The target is a membrane fusion protein biotin-lipoyl like domain-containing protein from bacteria.

Target sequence: MKFNSWLALSMLLSGATLALDIYPQVSSTIVEIIPPGKQVSSGDVLVKLDDRQAQLTLQHLKAIGNIKQQAFDDALLVFDQTQELYDRMVASHRDLDIAKMARNAQKRELDAHNVLIKIQMIELEKYQIKSPISGVVKQTPDLRNATNIAIPKVLIVIE

Starting minibinder sequence: SADLLAMLLGLSPEQAREVERMPDDAQDEFVDARFAELEAQERAASPQTPQQRAHNERLRELKRQVIELVVKPQFRERREAAERQ

Computed backbone of the complex, before any changes:
Amino acid sequence: MKFNSWLALSMLLSGATLALDIYPQVSSTIVEIIPPGKQVSSGDVLVKLDDRQAQLTLQHLKAIGNIKQQAFDDALLVFDQTQELYDRMVASHRDLDIAKMARNAQKRELDAHNVLIKIQMIELEKYQIKSPISGVVKQTPDLRNATNIAIPKVLIVIE
Amino acid sequence: SADLLAMLLGLSPEQAREVERMPDDAQDEFVDARFAELEAQERAASPQTPQQRAHNERLRELKRQVIELVVKPQFRERREAAERQ
């Protein structure tokens, strides 16, 4: 007995409608959302969330980064000056070691902070929800009552 | 610093100071276990697309880099300085 070819064909057609539920990864307010019925490709932005607080956090981290950059630049300048004095036998080896350790400490502080900035920049990517597949937007939230979203709720359905 | 560890791993200040006082192998075990716990919580809180999963893996890798290259060495340096006293 052959596998039911109507069932197999129906399953293939239904398989072409592999529905994907899209969830938010942060709780925030919807600023912009793609309308239902629209065709999307992989990587298309489906939802923009309010990222104002996250952007202010990034701005604050960048401001701190500027302070840490200046602290490193100052320590590097002191090291360079101490190296010159050491080469002319005016500064001791201990003087050079102290300046080197101070420079290295400030470099470590700056490098760690630059990674914190990068972490926050990547966290901001959660505020734009993109489609992982090509398909048609089937379901979007009803915004008449609220635009705040809470995890874990289905936000958008793509087929 | 302990404050940085607390921010990266979602710990209280007291918890982070407790980790700072641990021997190196206990610190390593705590950090690994905490990352695994946070990843499990993240997956349970919301289903993730492959892109979202890759994004979160990238975040965890960056946090681990800061812990290994900066936080753990700072803890070691402070412990060694205290032993010299």

All structures and binding effects described here are computed predictions, not measurements.

## Variant 1: Q52->M

Binder Q52, in helix 4, hydrogen-bonds to the target's Y23 backbone and to Q25, against which it also rests. Applied to the starting parent sequence, Q52->M is predicted to disfavor binding and is dropped. No reliable bound structure emerges, but methionine's inability to form these hydrogen bonds is a plausible cause.

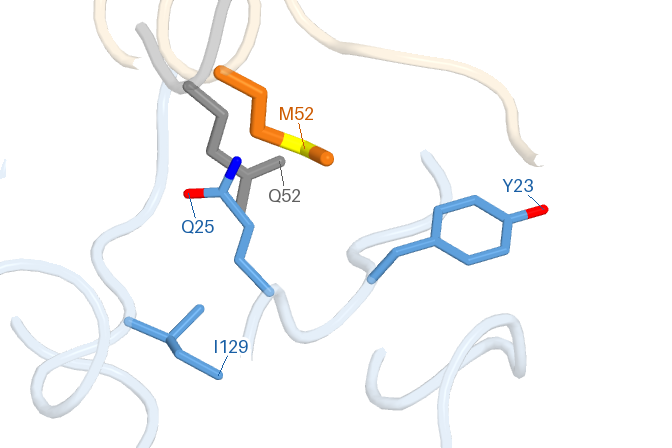
Q52->M near target Y23, Q25 and I129, with the old side chain gray, the new one orange and target residues blue. Here and below, any dashes link polar atoms that lie close in one sampled model; some don't hold up in repeat predictions, and the text doesn't count them.

## Variant 2: L62->M

Binder L62, in helix 4, lies against target V115, K118 and I119. With L62->M, modelled binding deteriorates versus the parent sequence, so leucine stays. The complex is too uncertain to show why.

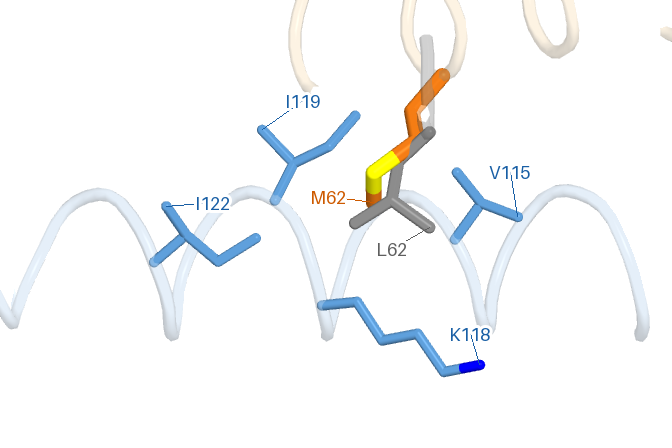
L62->M beside target V115, K118, I119 and I122.

## Variant 3: R58->E

Binder R58, in helix 4, contacts target I122. In the R58->E variant, predicted binding is stronger than in the parent sequence, and the mutation is carried forward. Glutamate keeps the I122 contact and forms a salt bridge with target K118, while binder L59 gains target E123. Removing a positive charge near K118 probably helps.

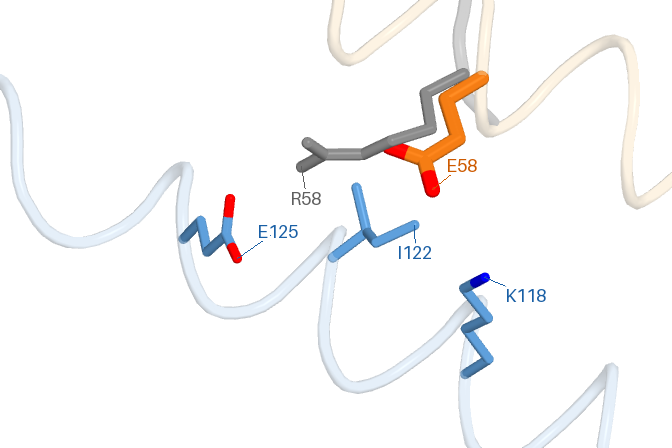
R58->E with target K118, I122 and E125.

## Variant 4: Q74->R

Farther along helix 4, binder Q74 hydrogen-bonds to target E109. For Q74->R, the computed verdict is a gain, and the mutation is kept. Arginine forms a salt bridge with E109, an attraction that apparently outweighs repulsion from nearby target K68.

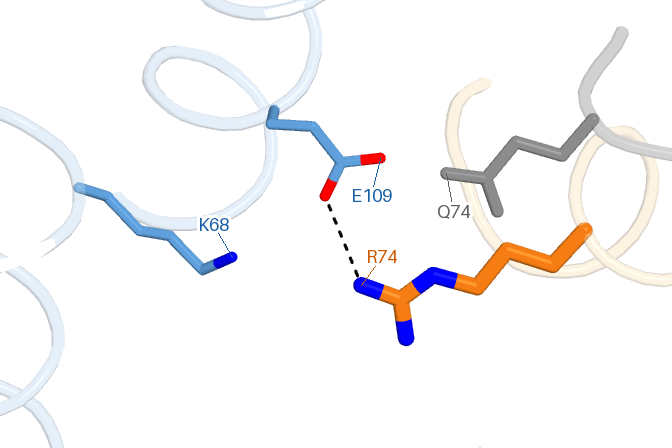
Q74->R near target K68 and E109.

## Variant 5: L4->V

Binder L4, in helix 1, rests on target L116. L4->V neither helps nor hurts predicted binding and is not adopted. The shorter valine only grazes L116, suggesting that close packing here contributes little.

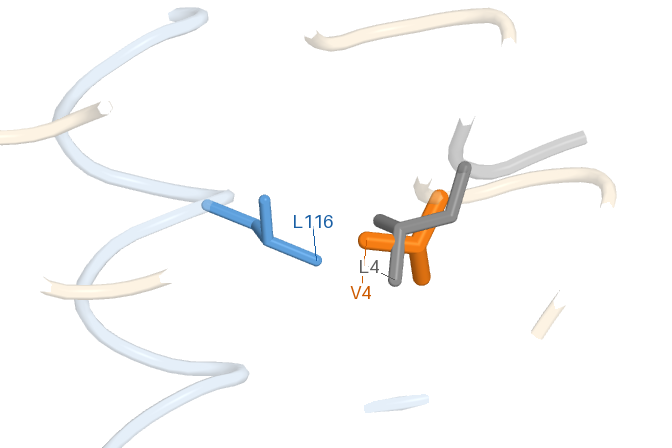
L4->V beside target L116.

## Variant 6: N56->M

Binder N56, in helix 4, hydrogen-bonds to target Q25 and K126. Were the binder to take on N56->M, the expected result would be weaker binding, so asparagine stays. Methionine scarcely reaches Q25, and binder E58 loses its salt bridge to target K118. The missing polar interactions may explain the decline.

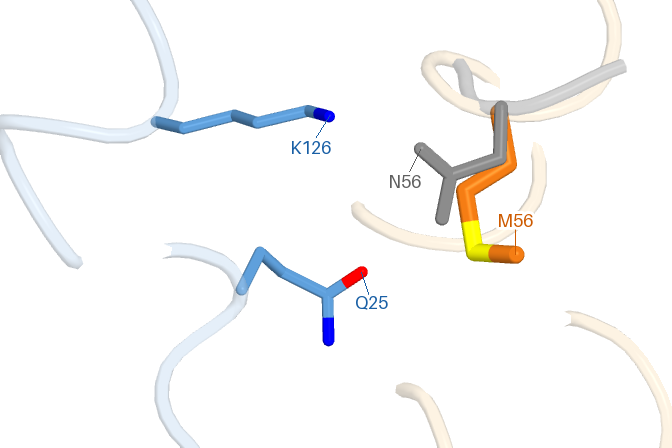
N56->M with target Q25 and K126.

## Variant 7: L59->F

Binder L59, in helix 4, sits against target I119, I122 and E123. Applied to the parent sequence, L59->F strongly disfavors predicted binding and is discarded. The binder cannot be placed reliably, so a poor fit of the bulky ring is only a conjecture.

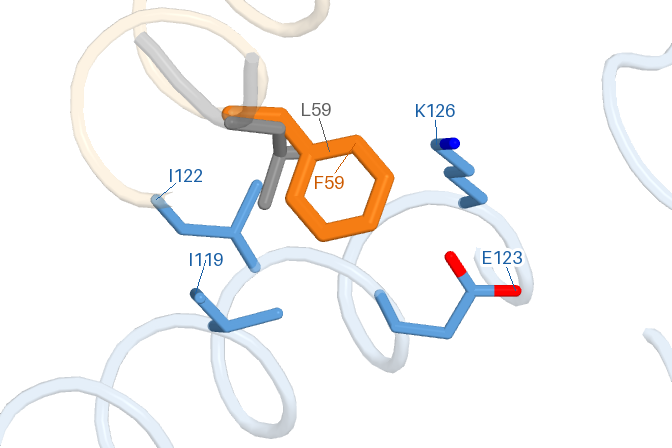
L59->F near target I119, I122, E123 and K126.

## Variant 8: E58->V

Binder E58 pairs with target K118 and contacts I122. With E58->V, computed binding holds steady versus the parent sequence, which keeps glutamate. Valine forms no salt bridge and only brushes I122, and binder S46 loses target P152. The earlier gain may therefore owe more to removing arginine than to creating the bridge.

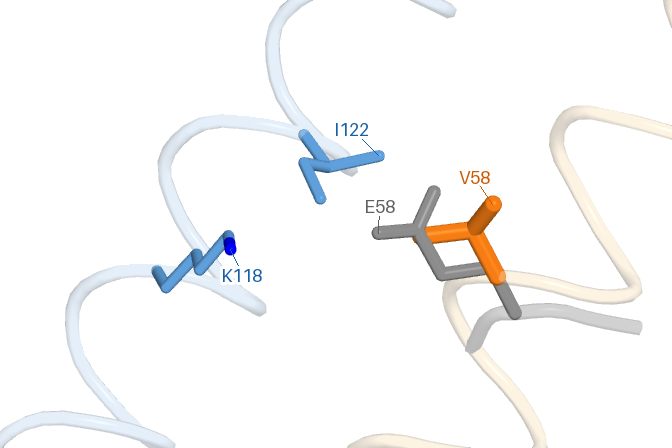
E58->V beside target K118 and I122.

## Variant 9: P47->A

Binder P47, in the loop before helix 4, leans on target Y23. In the P47->A variant, modelled binding is weaker than in the parent sequence, so proline stays. Alanine makes only marginal contact with Y23, and binder S46 loses target P152. Proline's ring probably supplies both packing and loop rigidity.

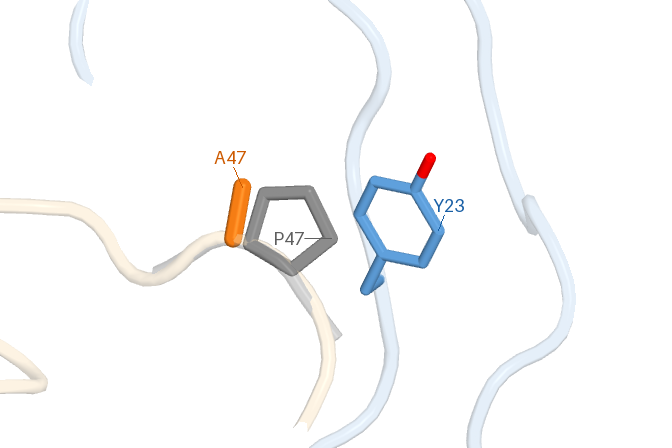
P47->A next to target Y23.

## Variant 10: V66->L

Binder V66, in helix 4, contacts target V115 and L116. For V66->L, the predicted verdict is neutral, and valine is retained. Leucine additionally reaches target A112 and I119, but binder V70 loses A112, so the changes may cancel.

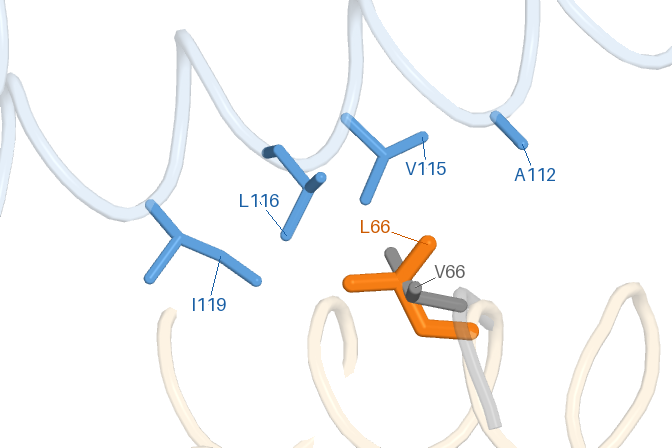
V66->L with target A112, V115, L116 and I119.

## Variant 11: L62->M

Binder L62 still meets target V115, K118 and I119 in the parent sequence, which now carries E58 and R74. Evaluated in this background, L62->M hurts predicted binding and is again dropped. Methionine keeps those contacts and adds target I122, but binder S46 loses target Y23 and P152, and binder T49 loses target P132. The longer side chain may shift the binder at the loop's expense.

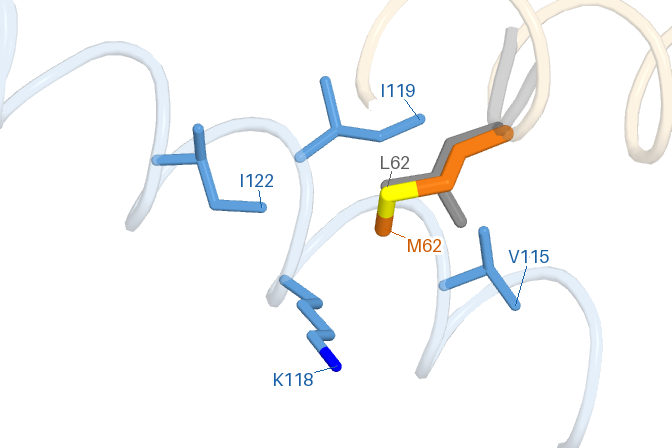
L62->M in the updated parent sequence, near target V115, K118, I119 and I122.

## Variant 12: L62->V

L62->V shortens the same binder leucine, which spans target V115, K118 and I119. Adopting it would bring a large predicted loss of binding, so leucine remains. Valine only skims V115 and I119, while binder S46 loses target Y23 and P152 and binder L59 loses target E123. With methionine also disfavored, this site seems to require leucine's shape as well as its hydrophobicity.

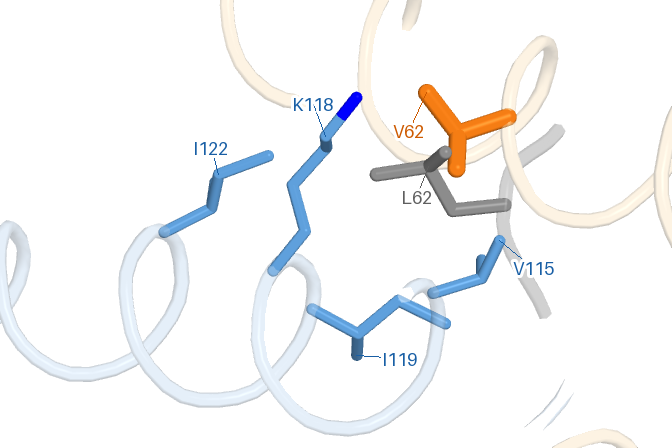
L62->V beside target V115, K118, I119 and I122.

## Variant 13: P47->W

Binder P47 contacts target Y23 from the loop. Applied to the parent sequence, P47->W disfavors modelled binding and is set aside. Tryptophan reaches target Y23, Q25 and P152, but binder S46 loses Y23 and P152, and binder T49 loses target P132. As with alanine, replacing proline may disturb the loop's shape.

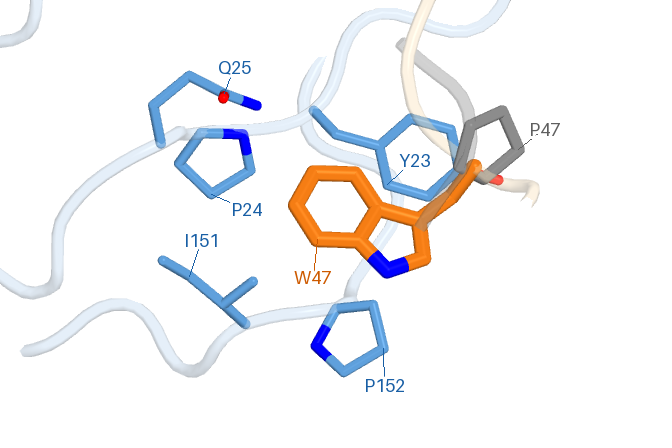
P47->W with target Y23, P24, Q25, I151 and P152.

## Variant 14: H55->Q

Binder H55, in helix 4, lies against target I122 and E125. With H55->Q, predicted binding improves over the parent sequence, and the mutation is carried forward. Glutamine contacts target I122 and K126 and hydrogen-bonds to E125. Binder L69 gains target A112, although binder L59 loses target E123. The flexible amide may suit this charged patch better than a ring does.

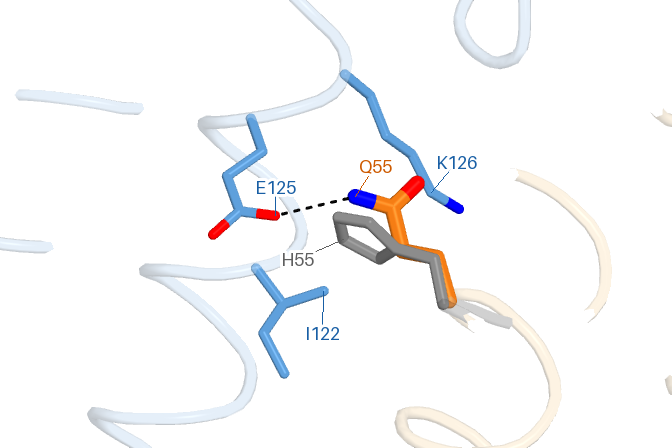
H55->Q near target I122, E125 and K126.

## Variant 15: V70->A

Binder V70, in helix 4, rests on target A112. In the V70->A variant, computed binding is stronger than in the parent sequence, and alanine is kept. It touches target E109 and A112 only lightly, while binder L69 gains target D111 and binder N56 loses its hydrogen bond to target Q25. A smaller residue may let the helices settle together, though the contacts do not clearly explain the gain.

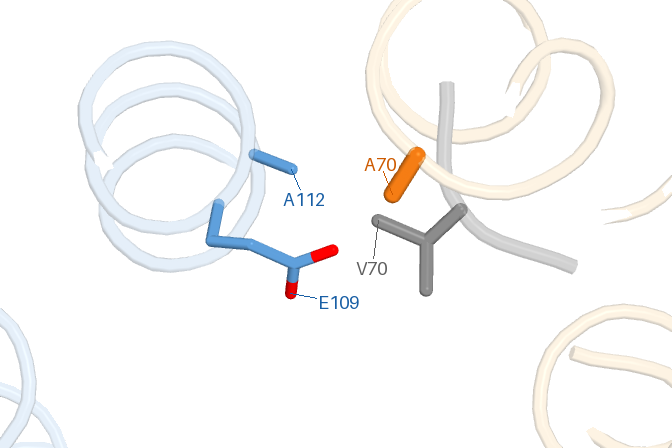
V70->A beside target E109 and A112.

## Variant 16: L59->R

Binder L59 now contacts target I119 and I122. For L59->R, the predicted verdict is a large loss, and leucine stays. Arginine keeps only I119 and brings its positive charge near target K126. Binder Q55 and L69 lose target K126 and D111, respectively, while binder L8 gains target L116 and binder Q48 and N56 hydrogen-bond to target Q25. Repulsion and poorer hydrophobic packing probably outweigh these additions.

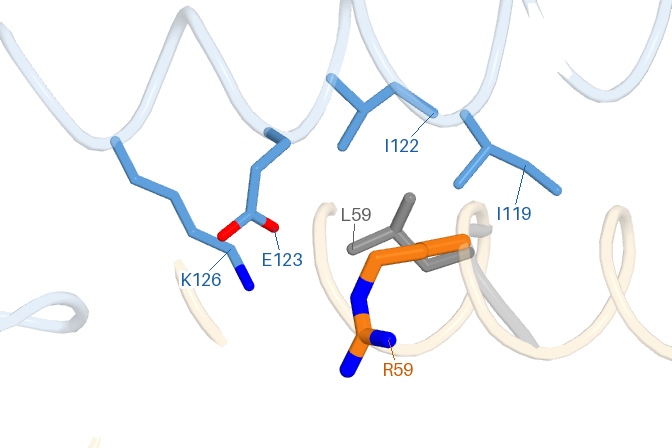
L59->R with target I119, I122, E123 and K126.

## Final design and target preferences

The best design combines H55->Q, R58->E, V70->A and Q74->R. It is predicted to bind far better than the starting sequence, and its interface is modelled with confidence.

Final sequence: SADLLAMLLGLSPEQAREVERMPDDAQDEFVDARFAELEAQERAASPQTPQQRAQNEELRELKRQVIELAVKPRFRERREAAERQ

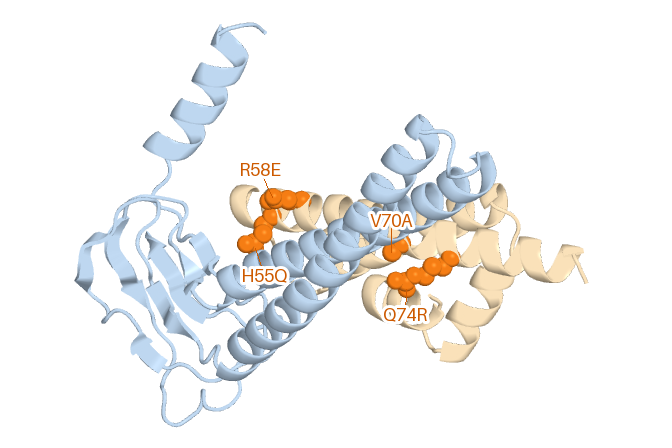
The final complex, with the target pale blue, the binder pale orange and side chains that differ from the start as orange spheres.

The predictions favor a binder helix that lays aliphatic side chains along target V115, I119 and I122. Binder L59 and L62 are the most sensitive positions tested: phenylalanine or arginine at 59 and valine at 62 carry large predicted penalties, and methionine at 62 a smaller one. Binder positions 4 and 66 accept either leucine or valine.

Around this core, the models prefer the binder amides Q52, Q55 and N56 facing target Q25, E125 and K126, with binder P47 against target Y23. Farther along the binder helix, they favor a small residue at 70 and arginine at 74, opposite target E109. Binder position 58, near target K118, does better without arginine, but its salt bridge appears dispensable and is absent from the final model. The predictions argue against methionine at 52 or 56, against replacing the loop proline, and against larger side chains that add local contacts at the cost of those made by the loop.